User: What surface of the target, a hydrogenase maturation protease, does this 92-residue minibinder cover?

Target: MRVLIVGYGNPLRGDDGVGPEAARRLAAELQDPEIEILTEVQLKPELAELMSRVEIAIFIDARADGEPGEVRIEEVVPREPAEQTFTHQFAPPMLLMTARILYSRIPRTFLVSIAGQNFELSEGLSAVVKAALPEVLRTVQSLSQTRTSTD

Starting binder: NNGEEEEAKRILVMIILKFVFTTKEAIGSAIEDAKKGRGKPISDEILDELEEFIEKALEYHENRENASVDELKEFLKRVIKFHAKVMRIIEQ

Predicted structure:
């Protein structure tokens, strides 16, 4: 397995469901045994070991800031937790740090985020976020083909 | 390098604390769900195990210079396994 794709977020909170929905659509379109596609409500510490065994990791989630429907791509670097916070979400930088410190191997990692419009308790994506999904899918597919070091 | 080792210990302890308290929160939520008729109660054995992880994590936080990097890595792996066990129980 060469590529890990993780769509994460809460489908019951409006546009926070865009990550899981994007992952669902990618799973329907991609038939590649080298690509593992997961959906999560929130990221789990167990992912660190899996990340240490792939070449590329791609995380898909919603973003609360920016113009609704805007797609952003960031290459992720490992980061420690800055302080004890009451938020209990594991973010991709922390998982990447965990993978590095425990297993000494990390993939090239990308966060594809979509600015949401509505995060209220409701099912379904807003029209503007739903309209962004084709761009999200193309972006993730392009990133999954990224050449990594021949190290 | 003594500076690199101390930084690794600091980072390990911060990750350990985050994962232990995340597991504590998941257990707390499962207890509240069980009171509402959602899911099974959390066993006393799981609660005792959680307390041991919390106590050890706090000990490492206060006295990390007394632990090796390898010791902290092994403990973090145990915390991750405990989280996985807890999530499997909650999701039954």

Advisor: It covers a hydrophobic patch formed by target P45, P81, F90, M94, M97, I101 and L102, bordered by charged K44, E46 and E80. Binder helices 1 and 3 lie across it. All structures and binding outcomes here are computed, not measured.

User: Does the M14A, I15L variant hold on to the target more tightly?

Advisor: Seemingly yes, as modelled, and it becomes the running best. In helix 1, A14 keeps target P81 but leaves E83, while L15 keeps P81 and M94 but leaves T98. Binder H83 also reaches target F90. The helices may settle more comfortably, though neither edit can be credited alone.

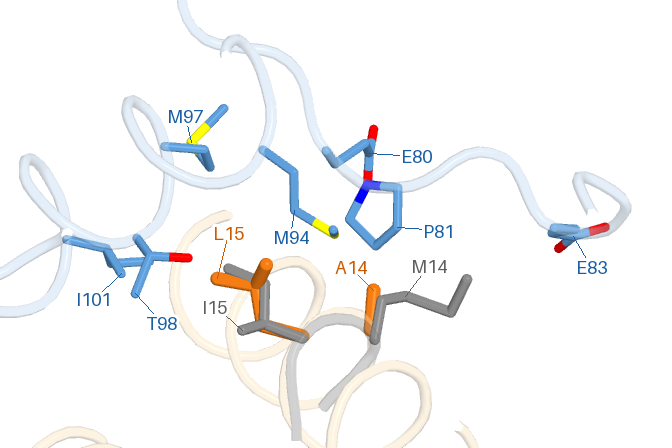
I15L and M14A near target P81, E83 and M94, with old side chains gray, new ones orange and target residues blue. Throughout, dashed lines are the polar contacts of just the one model drawn; only those that persist from model to model count as bonds in the text.

User: Do R10E, E25L and K77S sacrifice binding strength?

Advisor: Yes, predicted strength is sacrificed, so the running best stays. R10E replaces a salt bridge to target E80 with a like charge, and S77 hardly reaches target L102, where lysine rested. These losses probably outweigh L25's new contact with target H88.

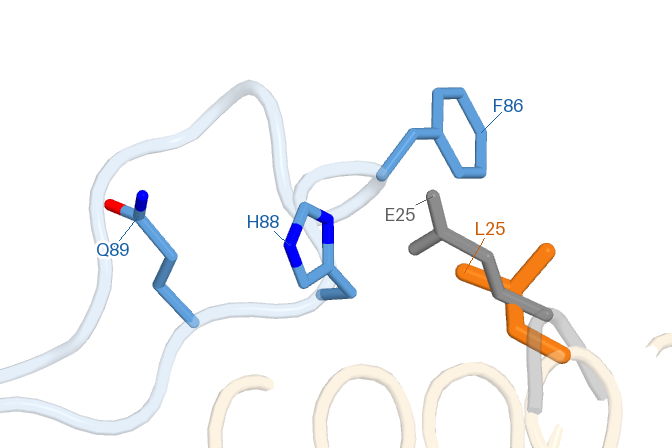
E25L near target F86, H88 and Q89.

User: Judge the A14I, K18L, E25D variant: does binding drop?

Advisor: Yes, predicted binding drops, and the edits are discarded. I14 still meets target P81, L18 adds target F86 and F90, and position 25 remains without a steady partner. However, binder F19 loses target M94 and binder H83 loses F90, so the added packing may come at its neighbours' expense.

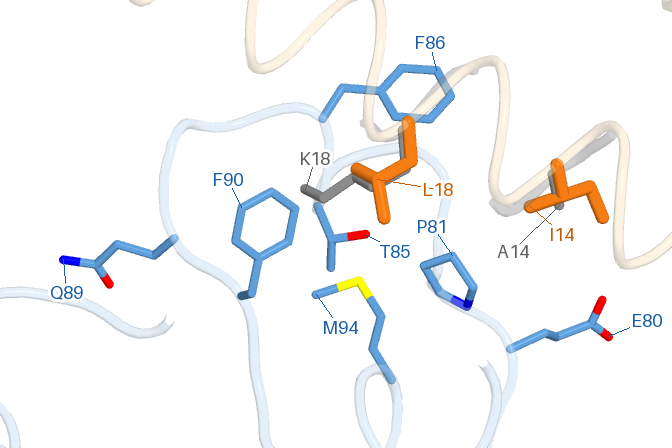
K18L and A14I near target P81, F86, F90 and M94.

User: Is complex formation favoured or disfavoured by K73F with L76V?

Advisor: Strongly disfavoured in the prediction, so neither is kept. In helix 3, F73 trades target L102 for I101. The shorter V76 still touches L102, but binder K77 no longer does, suggesting a poorer enclosure around that leucine.

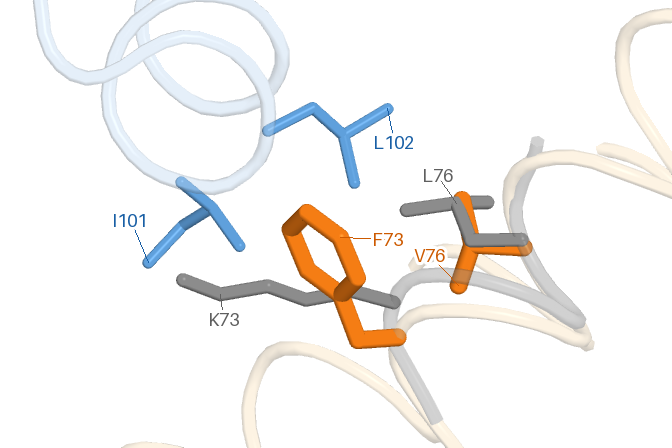
K73F and L76V beside target I101 and L102.

User: Does the K18L, L76R variant grip more tightly?

Advisor: Seemingly not; its predicted grip loosens greatly, and the running best stands. Binder K18 lay against target P81 and M94, and L76 against L102, but the variant cannot be placed reliably. Forcing arginine's charge against a hydrophobic surface is a plausible cause.

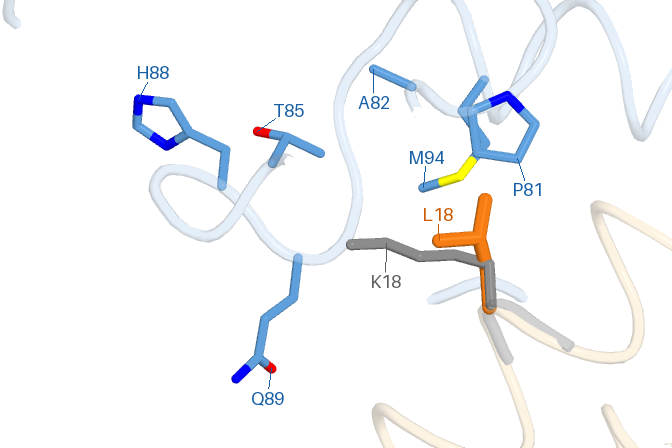
K18L overlaid on the earlier pose, near target P81, Q89 and M94.

User: Do L15F and V20I cost binding strength?

Advisor: Yes, modelled strength falls, and both are dropped. F15 adds target E80 and M97 to leucine's contacts, while binder I11 loses M97 and F19 loses M94. The ring may crowd those neighbours. Position 20 has no stable target contact either way.

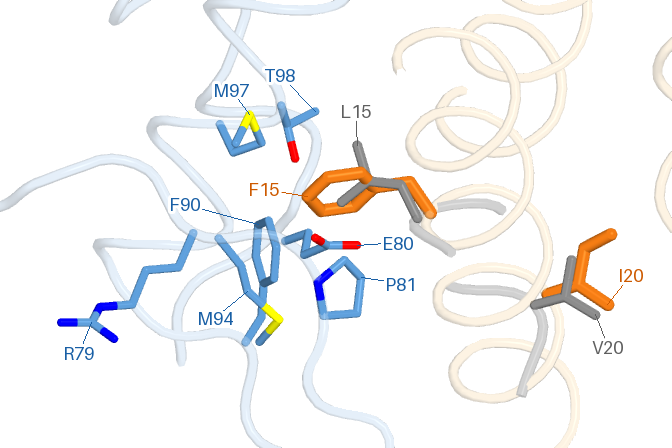
L15F and V20I with target E80, P81, M94 and M97.

User: Judge A8K with T22I: does binding fall?

Advisor: No, predicted binding holds steady, and the running best is unchanged. Binder position 8 only grazes target I101 with either residue, and I22 rests on target F90 as threonine did. Extra hydrophobicity there seems to add little.

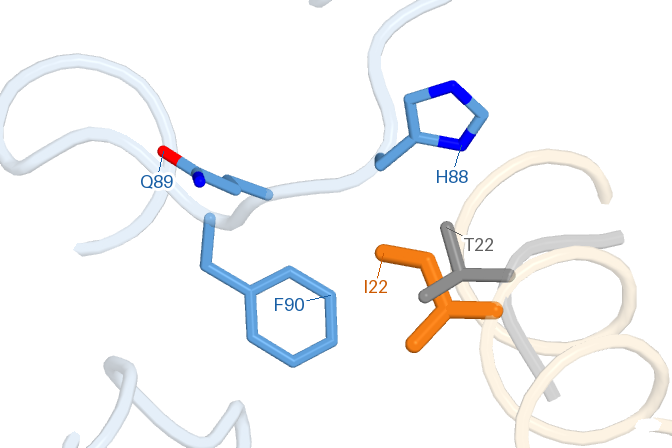
T22I near target H88, Q89 and F90.

User: Do L15S and T22S favour or disfavour the complex?

Advisor: They are predicted to disfavour it and are not kept. S22 preserves the contact with target F90, but S15 gives up leucine's packing on target P81 and M94, and binder A14 loses P81 too. Serine is probably too small and polar for position 15.

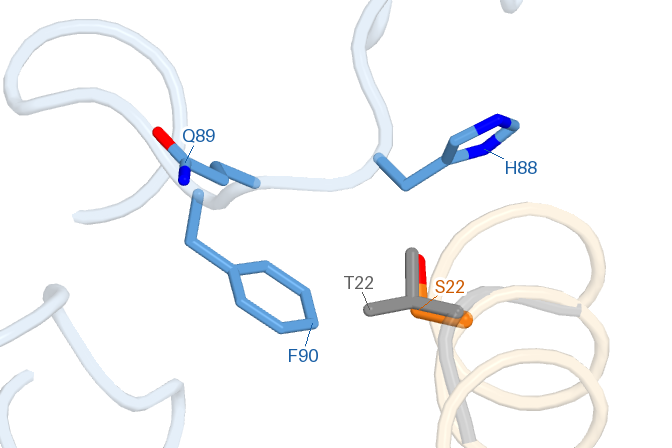
T22S beside target H88, Q89 and F90.

User: Does the T22G, E25G, H83N variant hold on more tightly?

Advisor: Seemingly yes, by prediction, and all three edits join the running best. G22 largely withdraws from target F90, G25 only brushes target H88, and N83 keeps target P45 while releasing F90. Binder K18 now reaches F90, and binder M87 meets target K44. Smaller residues may make room for these contacts, though the trial isolates no single edit.

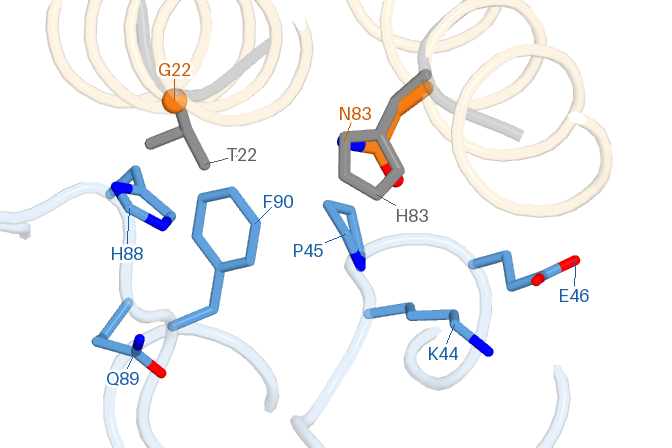
H83N and T22G near target K44, P45, H88 and F90.

User: Do L76F and A84M sacrifice binding strength?

Advisor: Yes, a great deal of predicted strength, so both are discarded. F76 adds target T98 to L102, and M84 extends from target E46 to K44 and P45. Yet binder K18, F19 and I80 lose target F90, T98 and E46, respectively. The bulk may prop the interface apart.

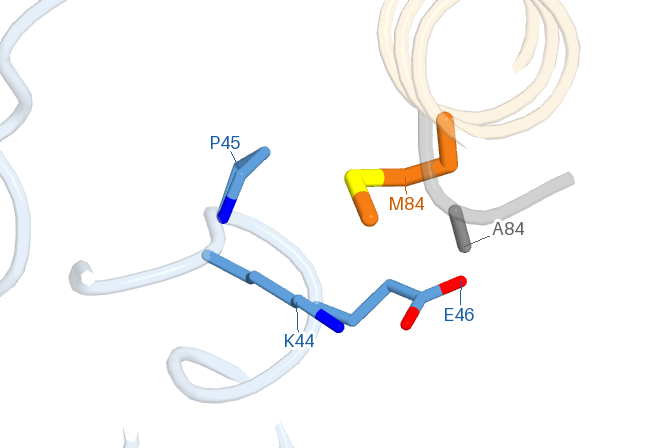
A84M beside target K44, P45 and E46.

User: Judge the A26S, E55D variant: does binding drop?

Advisor: No, it is expected to hold steady, and the running best stays. S26 skims target H88 as alanine did, and now Q42 too. Binder position 55, in helix 2, has no lasting target contact. Both seem too peripheral to matter much.

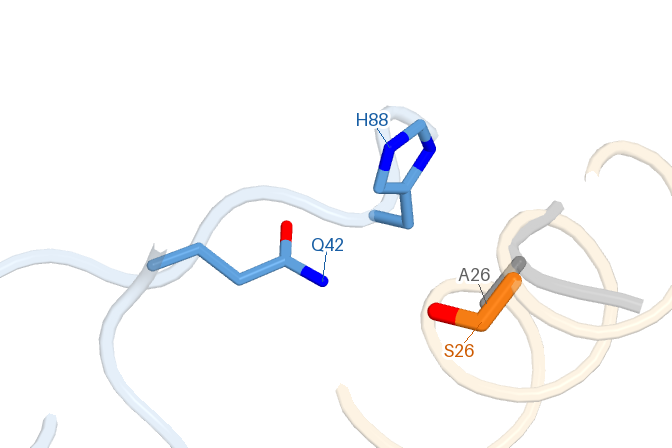
A26S near target Q42 and H88.

User: Is complex formation favoured or disfavoured by A26L, K73G and A84M?

Advisor: Heavily disfavoured, as computed, so none carries forward. L26 packs against target H88 and M84 stays on E46, but binder N83 and M87 lose target P45 and K44. G73 also forfeits lysine's hydrogen bond to the target I101 backbone and most contact with L102. Glycine may additionally destabilise helix 3.

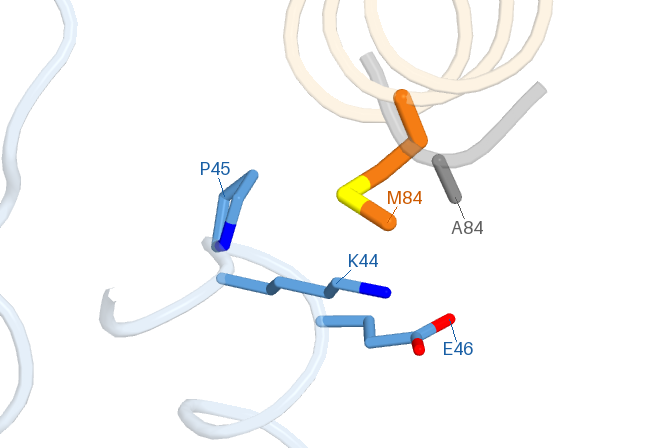
A84M near target K44, P45 and E46.

User: Does the L12Y, A14M, I80K variant hold the target more tightly?

Advisor: Seemingly not; its modelled grip is far looser, and it is set aside. Binder L12 sat on target I101, A14 on P81, and I80 on P45 and E46. No dependable pose emerges, so crowding or burial of lysine's charge remains a guess.

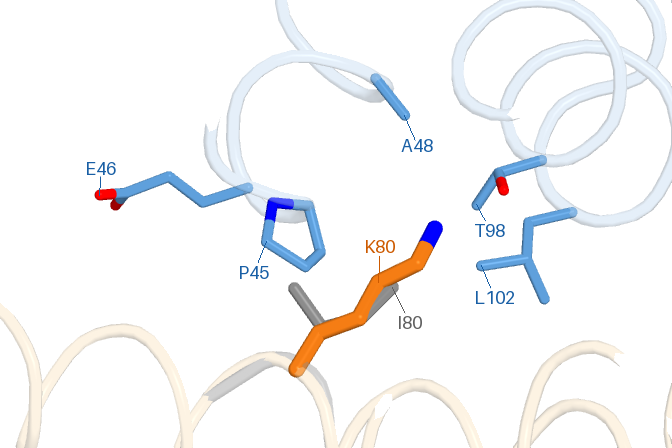
I80K overlaid on the earlier pose, near target P45, E46 and L102.

User: Do L12S, F19Q and R88H give up binding strength?

Advisor: Yes, predicted strength falls sharply, and the running best stands. Q19 keeps target F90 and M94 and hydrogen-bonds to the Q89 backbone, but loses P45 and T98. S12 scarcely reaches target I101, and H88 in the binder loses arginine's faint contact with target E46. The binder shifts, breaking its R10 salt bridge, probably because hydrophobic anchors have turned polar.

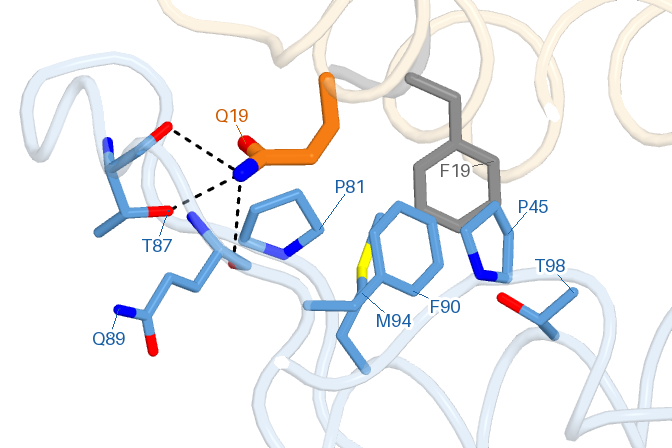
F19Q among target P45, Q89, F90, M94 and T98.

User: Judge F19M, K73D and M87T together: does binding drop?

Advisor: Yes, predicted binding drops steeply, and none is kept. The edits remove binder F19's ring from the central patch, put an acid where K73 bonded to the target I101 backbone, and shorten the side chain facing target K44. Any could contribute, but the pose is too uncertain to tell.

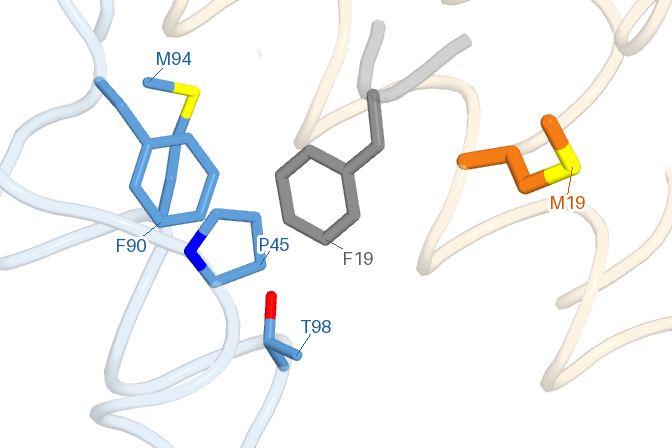
F19M overlaid on the earlier pose, among target P45, F90, M94 and T98.

User: Which design is best overall?

Advisor: The one carrying M14A, I15L, T22G, E25G and H83N. Its interface is confidently modelled, and it is predicted to bind far better than the start.

Final binder: NNGEEEEAKRILVALILKFVFGTKGAIGSAIEDAKKGRGKPISDEILDELEEFIEKALEYHENRENASVDELKEFLKRVIKFNAKVMRIIEQ

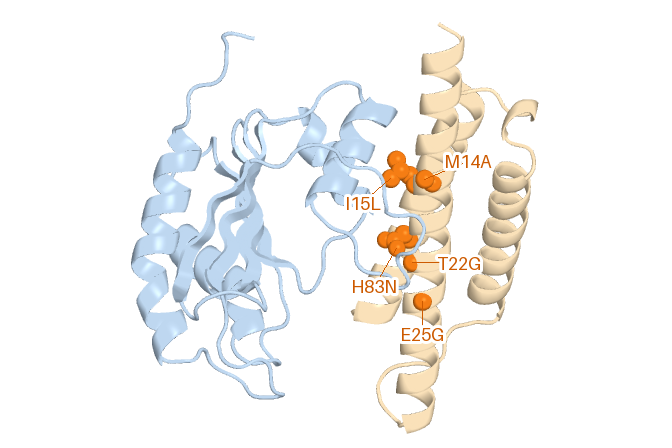
The final complex, with the target pale blue, the binder pale orange and side chains that differ from the start as orange spheres.

User: What does this target want from a binder?

Advisor: The predictions favour a snug hydrophobic core, although grouped edits leave individual roles inferred. On binder helix 1, aromatic F19 spans target P45, F90, M94 and T98. Aliphatic I11 and L12 cover target I101, small A14 and medium-sized L15 meet P81, and K18 both packs and hydrogen-bonds to the backbone of target T87 and Q89.

On helix 3, binder L76 and the long stems of K73 and K77 surround target L102, while I80 covers P45 and E46. At the rim, binder R10 and E91 form salt bridges with target E80 and K44.

The predictions also favour the smaller combination of G22, G25 and N83. They argue against extra bulk at binder positions 15, 76 and 84, polar or charged replacements at 12, 15, 19, 76 and 80, reversing R10's charge, and giving up K73.